Tuning a nanobody against a HicB-like antitoxin

The target was the HicB-like antitoxin of toxin-antitoxin system domain-containing protein from the Patescibacteria group.

Target sequence: MVISKPSQIKLSVSITKQGKRYVAYSPALDFVTSGRSETEARKRFAEGVLLFLEGLEEMGTTEEVLKSLGWERERKQWQPPKIVSHSSMSLRIPVAV

Starting nanobody, numbered sequentially along the chain: QVQLVETGGGLVQAGGSLRLSCAASGSTDNINLMGWFRQAPGKEREFVATINIIRGSTYYADSVKGRFTISRDNGKNMVYLQMHSLKPEDTAIYYCAALVIPLGRGPSVKAYWGQGTQVTVSS

All structures and outcomes here are unverified predictions, computed rather than measured.

The first trial was R55Y+K110Y. The binder's Arg55, in CDR2, lay against the target's Tyr25, Asp30 and Val32 and formed a salt bridge with Asp30, while Lys110 in CDR3 only grazed the target's Glu58. Our model estimated that the pair sharply diminished binding, and it could not place the variant reliably. Tyrosine cannot form that salt bridge, a plausible cause, though K110Y may have contributed. The starting design remained the baseline, the version to beat.

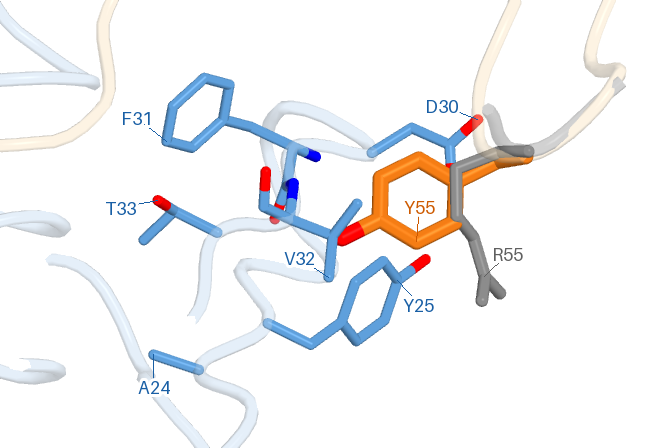
R55Y laid onto the earlier design's pose near the target's Tyr25, Asp30 and Val32, with the old side chain gray, the new one orange and target residues blue. These views use one predicted model apiece and draw its polar contacts as dashes; a bond that most other predictions lack is treated as absent in the text.

Next came N32Y+N52F. The binder's Asn32, in CDR1, rested on the target's Phe52, and its Asn52, in CDR2, hydrogen-bonded to the backbone of the target's Asp30. Following these mutations, the complex showed impaired predicted binding. Tyr32 took over that backbone bond and met the target's Phe31 and Phe52, while the binder's new phenylalanine lay against Asp30 and Phe52. The binder's Trp113 reached the target's Met59, but its Tyr59 left Val65, so the added bulk may have shifted the fit.

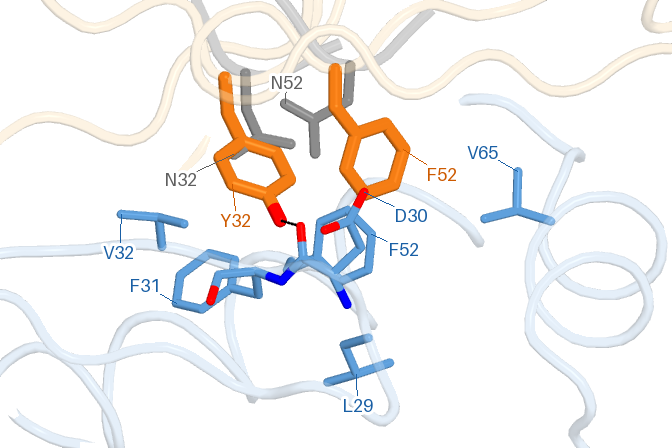
N32Y and N52F beside the target's Asp30, Phe31 and Phe52.

R55K+G104S shortened the binder's salt-bridging arginine and added a side chain at Gly104, which skimmed the target's Glu47. Benchmarked against the baseline, the variant ranked lower for predicted binding. Lys55 still touched the target's Tyr25 and Asp30 but lost Val32 and the salt bridge, and Ser104 found no lasting partner. Positive charge alone may not replace arginine's reach and flat tip, although the serine could share the blame.

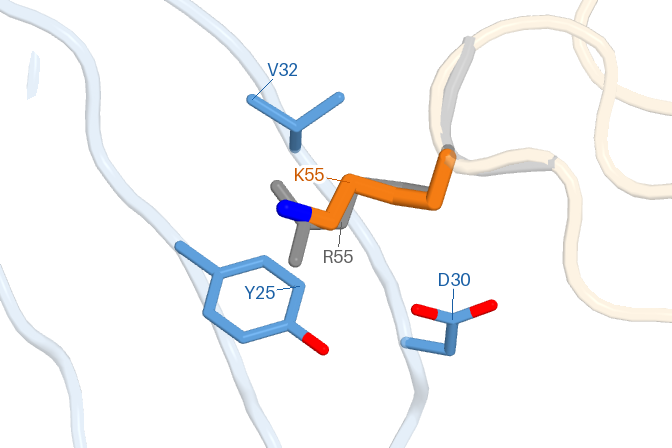
R55K with the target's Tyr25, Asp30 and Val32.

The following trial was L99F+G104S. Leu99, in the binder's CDR3, sat against Gly55 and Met59 on a target helix, and Gly104 was again at the fringe near Glu47. The model estimated a steep drop in binding and gave no dependable pose. A ring might crowd that helix, or serine might disturb a loop shape that glycine allows. This trial could not distinguish the two.

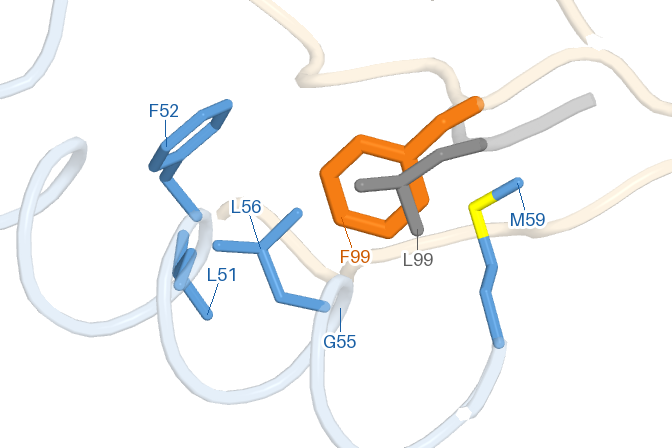
L99F near the target's Gly55 and Met59.

I101E+A111G changed two CDR3 residues. Ile101 lay on the target's Leu51 and Phe52, and Ala111 touched the target's Glu58 and hydrogen-bonded to it through the backbone. Afterward, predicted binding was severely impaired and the docking was uncertain. Putting a charge on a hydrophobic patch is usually costly, and glycine may also have loosened the loop.

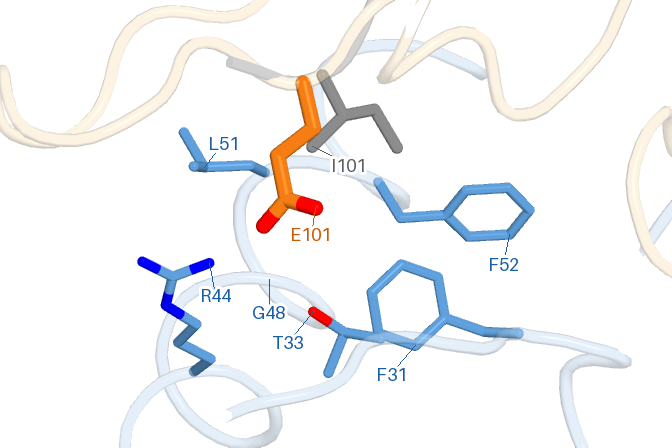
I101E facing the target's Leu51 and Phe52.

L99F was then tried alone, replacing the binder leucine that touched the target's Gly55 and Met59. Against the baseline, it ranked far lower for predicted binding, again without a reliable pose. This mutation was therefore damaging even without G104S. Glycine lets a partner come very close to a helix, and the gap there probably suited leucine but not a larger, rigid ring.

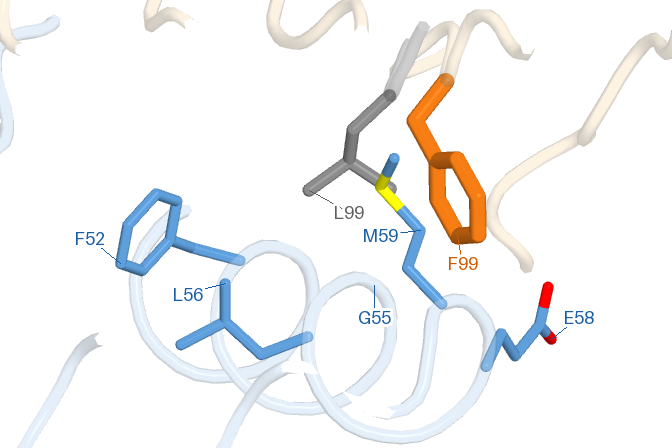
L99F beside the target's Gly55, Glu58 and Met59.

In N32R+V109P, the binder gave up Asn32, which rested on the target's Phe52, and Val109, which covered the target's Leu51, Glu54 and Gly55. Our model estimated that the pair boosted binding. Arg32 lay along the target's Phe31 and hydrogen-bonded to the backbone of Val32. Pro109 kept valine's partners, and the binder's Ala111 gained the target's Met59. Arginine's reach to the target strand or proline's stiffening of CDR3 could each have helped. Both were carried into a new baseline.

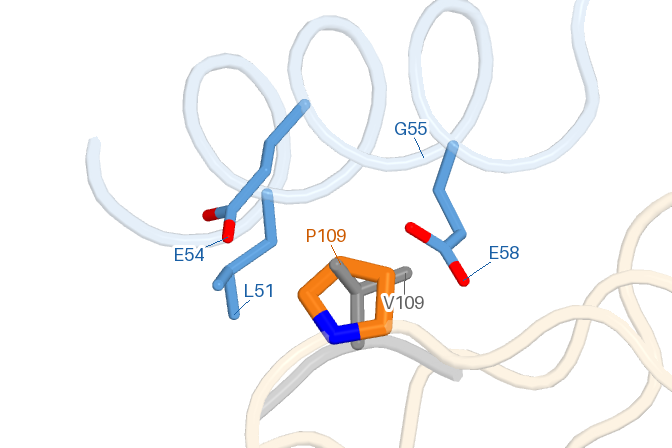
V109P against the target's Leu51, Glu54 and Gly55.

N52M+A111S replaced the binder's Asn52, bonded to the backbone of the target's Asp30, and Ala111, which touched the target's Glu58 and Met59. Following these mutations, the modelled complex showed impaired binding. Ser111 hydrogen-bonded to Glu58 and still touched Met59, while the methionine traded the Asp30 bond for contact with the target's Phe52. The binder's Arg105 also came close to the target's Lys43. That meeting of like charges, or the lost bond, may have outweighed the gains.

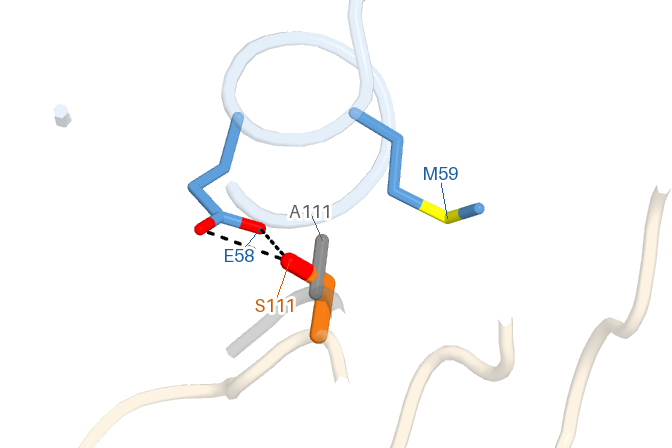
A111S with the target's Glu58 and Met59.

R32N+I54A restored the binder's original asparagine in place of Arg32, which engaged the target's Phe31 and Val32, and trimmed Ile54, which also lay on Val32. Compared with the baseline, the variant ranked lower for predicted binding. Asn32 returned to the target's Phe52, the binder's Leu33 slipped off it, and Ala54 scarcely reached Val32. Although the binder's Arg55 gained a hydrogen bond to Tyr25, both mutations loosened the hold on the target's Val32, a possible explanation.

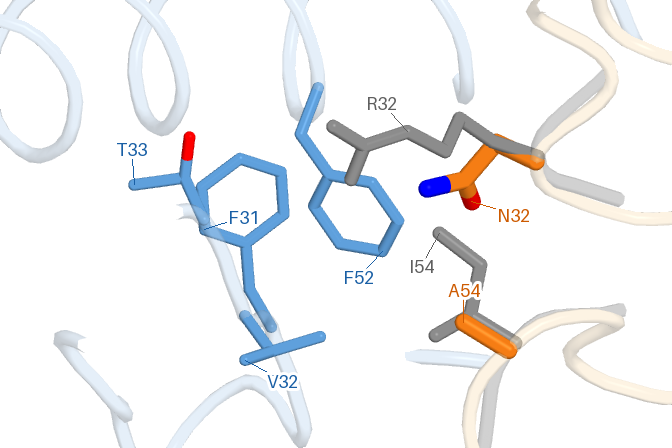
R32N and I54A near the target's Phe31, Val32 and Phe52.

L33V shortened a binder CDR1 residue that spanned the target's Phe52 and Met59. The model estimated that it diminished binding. Val33 reached only Met59, and the binder's Ala111 lost its own contact with that methionine. Valine was probably too short to fill the space.

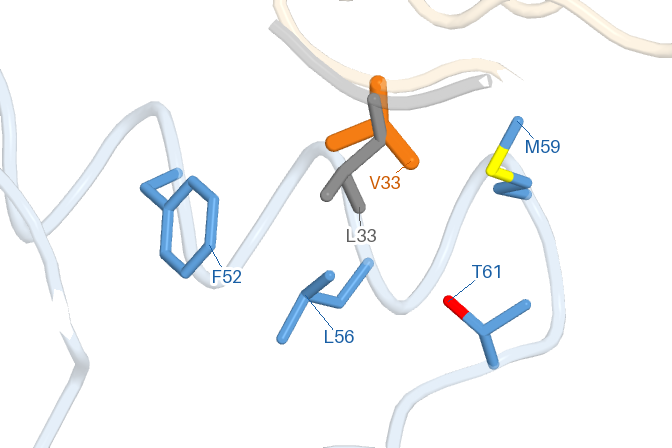
L33V near the target's Phe52 and Met59.

The next trial was R32K+S57E. The binder's Arg32 met the target's Phe31 and the backbone of Val32, and Ser57, in CDR2, hydrogen-bonded to the target's Asp30. With these mutations, the complex showed heavily impaired predicted binding and no trustworthy pose. Glutamate would put a negative charge beside Asp30, so repulsion was a likely factor, though the lysine's share is unknown.

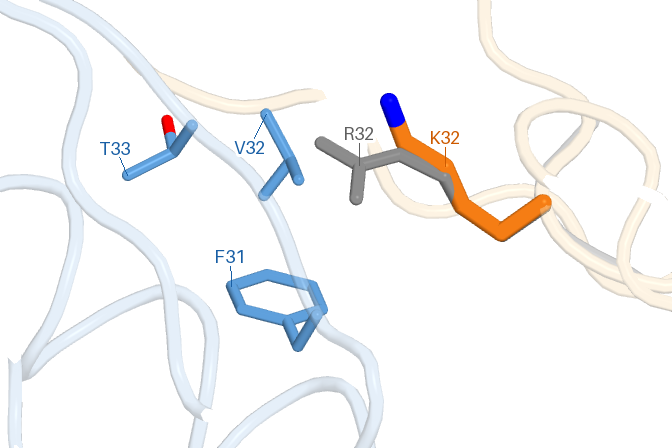
R32K beside the target's Phe31, Val32 and Thr33.

S57G+A111F removed the binder hydroxyl that bonded to the target's Asp30 and enlarged the alanine lying on the target's Glu58 and Met59. Benchmarked against the baseline, it ranked far lower for predicted binding. Gly57 hardly touched Asp30, while Phe111 spread over Gly55, Glu58 and Met59. The broader contact did not rescue the design, perhaps because the hydrogen bond mattered more or because the ring crowded the helix.

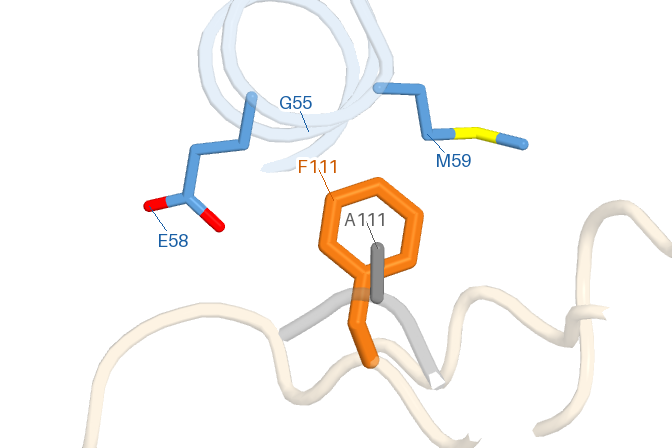
A111F over the target's Gly55, Glu58 and Met59.

A97W altered the base of the binder's CDR3, where Ala97 only brushed the target's Met59. Our model estimated that it greatly diminished binding. Trp97 did press on Met59, but the binder's Leu33 and framework Phe37 lost that residue, and framework Phe47 lost the target's Thr61. The tryptophan apparently acted as a wedge, displacing neighbors that already fitted.

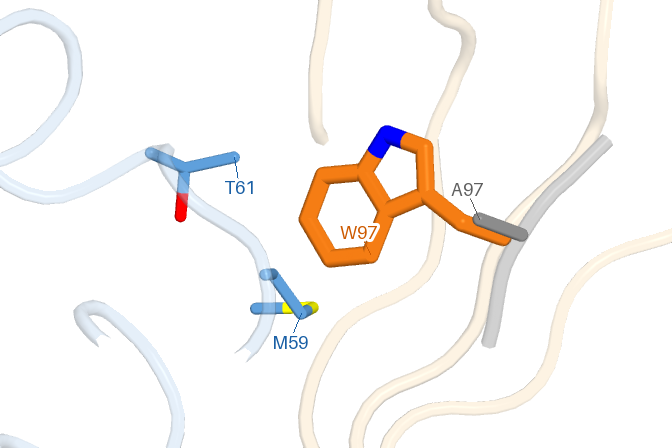
A97W next to the target's Met59 and Thr61.

S57F+L103W introduced two aromatics. The binder's Ser57 was bonded to the target's Asp30, and Leu103, in CDR3, now only skimmed the target's Thr33, Gly48 and Leu51. Following the pair, the complex showed much poorer predicted binding. Trp103 settled on Gly48, but Phe57 made little contact with Asp30, and the binder's Arg55 came away from the target's Val32. Each replacement of Ser57 had accompanied a large drop, which suggested that its small hydroxyl mattered, though none was tested alone.

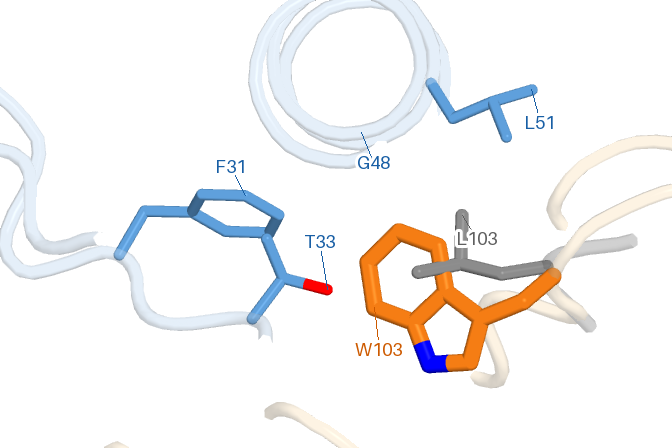
L103W near the target's Thr33, Gly48 and Leu51.

L33Q+I101F replaced the binder's Leu33, on the target's Phe52 and Met59, and Ile101, on the target's Leu51 and Phe52. Against the baseline, the variant ranked higher for predicted binding. Gln33 kept Met59 and hydrogen-bonded to Thr61, while Phe101 covered the same patch as isoleucine. The binder's Thr50, Leu99 and Pro102 picked up the target's Thr61, Glu58 and Leu51, respectively, although its Arg32 and Asn52 let go of the target strand.

A polar partner for Thr61 and a broader ring on the hydrophobic patch may together have seated the binder more snugly on the helices. Neither could be credited alone, and both joined the baseline.

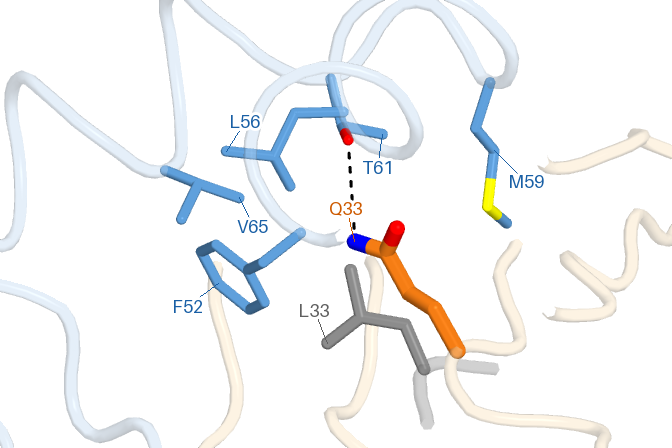
L33Q among the target's Phe52, Met59 and Thr61.

P102Y changed the CDR3 proline that had just come to rest on the target's Leu51. The model estimated that it boosted binding. Tyr102 made only glancing contact with Leu51, while the binder's Gln33 added packing against the target's Thr61. The tyrosine's own contacts did not explain the gain, which may have come from a change in loop shape. P102Y was carried forward.

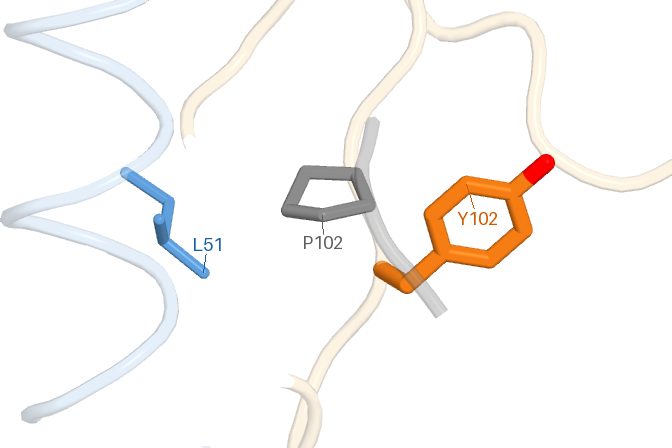
P102Y beside the target's Leu51.

R55H returned to the binder arginine that covered the target's Tyr25 and Val32 and formed a salt bridge with Asp30. Following this mutation, the complex showed severely impaired predicted binding. His55 touched only Asp30, with no salt bridge. Farther away, the binder's Gln33 and Leu99 lost their packing on the target's Thr61 and Glu58. Histidine is shorter and mostly uncharged, and together with the tyrosine and lysine trials, this suggested that the site needed both arginine's charge and its shape.

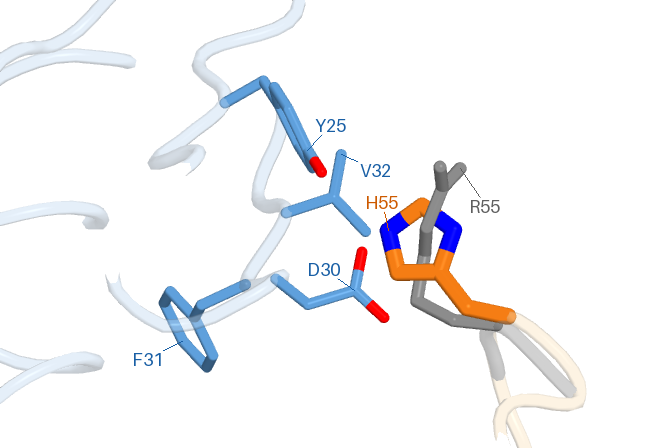
R55H with the target's Tyr25, Asp30 and Val32.

F101W+L103F enlarged the binder's Phe101, on the target's Leu51 and Phe52, and Leu103, by now on the target's Glu47. Benchmarked against the baseline, the variant ranked about equally for predicted binding. Trp101 additionally reached Phe31 and Gly48, and Phe103 added Arg44 and Gly48. However, the binder's Gln33 and Phe37 lost packing on the target's Thr61, and its Arg55 left Tyr25. Gains and losses seemingly cancelled, and the baseline stayed as it was.

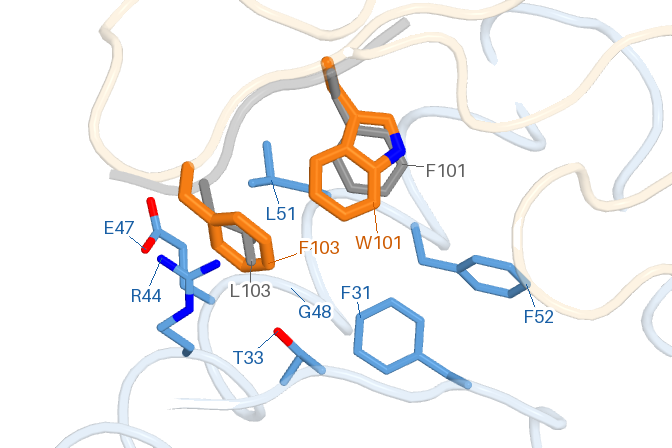
F101W and L103F among the target's Phe31, Arg44, Glu47, Gly48, Leu51 and Phe52.

P109A+K110R replaced the binder's Pro109, on the target's Leu51, Glu54 and Gly55, and Lys110, which barely reached the target's Glu58. Our model estimated that the pair sharply diminished binding. Ala109 only skimmed the helix, and Arg110 remained marginal. The binder's Asn52 regained the Asp30 backbone and Pro107 met Leu51, but its Gln33 and Thr50 both lost the target's Thr61. Alanine was probably too small to hold this stretch of CDR3 in place, although K110R was not tested separately.

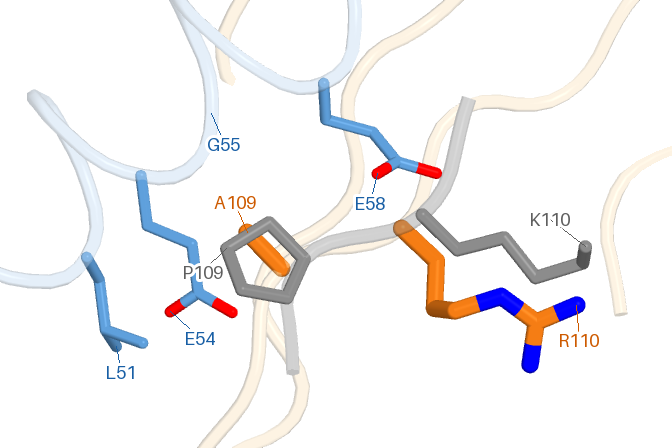
P109A near the target's Leu51, Glu54 and Gly55.

The best design overall carried N32R, L33Q, I101F, P102Y and V109P. It ranked far above the start for predicted binding, with a confidently modelled interface.

Final sequence: QVQLVETGGGLVQAGGSLRLSCAASGSTDNIRQMGWFRQAPGKEREFVATINIIRGSTYYADSVKGRFTISRDNGKNMVYLQMHSLKPEDTAIYYCAALVFYLGRGPSPKAYWGQGTQVTVSS

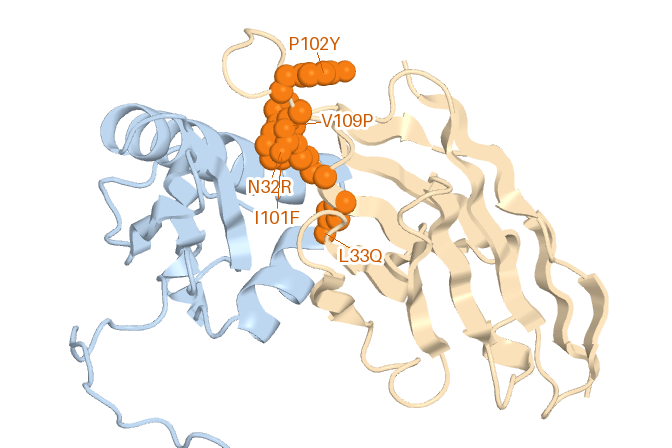
The whole final complex, with the target pale blue, the binder pale orange and the side chains that differ from the start shown as orange spheres.

On the target's strands, the predictions favor a binder that meets Asp30 with arginine at position 55 and serine at 57, the arginine also covering Tyr25 and Val32. Along the helix bearing Leu51, Phe52 and Gly55, they favor closely fitting hydrophobic residues in CDR3: leucine at 99, phenylalanine at 101, proline at 109 and a small alanine at 111 beside the target's Glu58.

Around the target's Met59 and Thr61, they favor the binder's Gln33, which can both pack and hydrogen-bond, supported by Phe37, Phe47 and Thr50. The binder's Tyr59 covers the target's Val65, Ser68 and Leu69, though it was never varied. The binder's Arg32 and Tyr102 arrived with predicted improvements but had no firm contacts in the final model, so their roles are less certain.

The predictions argue against bulky rings at binder positions 97 and 99, valine at 33, and giving up Arg55. With less certainty, because these were only tried in pairs, they also argue against acidic residues facing the target's Asp30 or its hydrophobic patch, and against shrinking binder position 109. Larger side chains often added contacts while displacing others, so the predictions favor those that fit without disturbing the hold on the target's Asp30, Met59 and Thr61.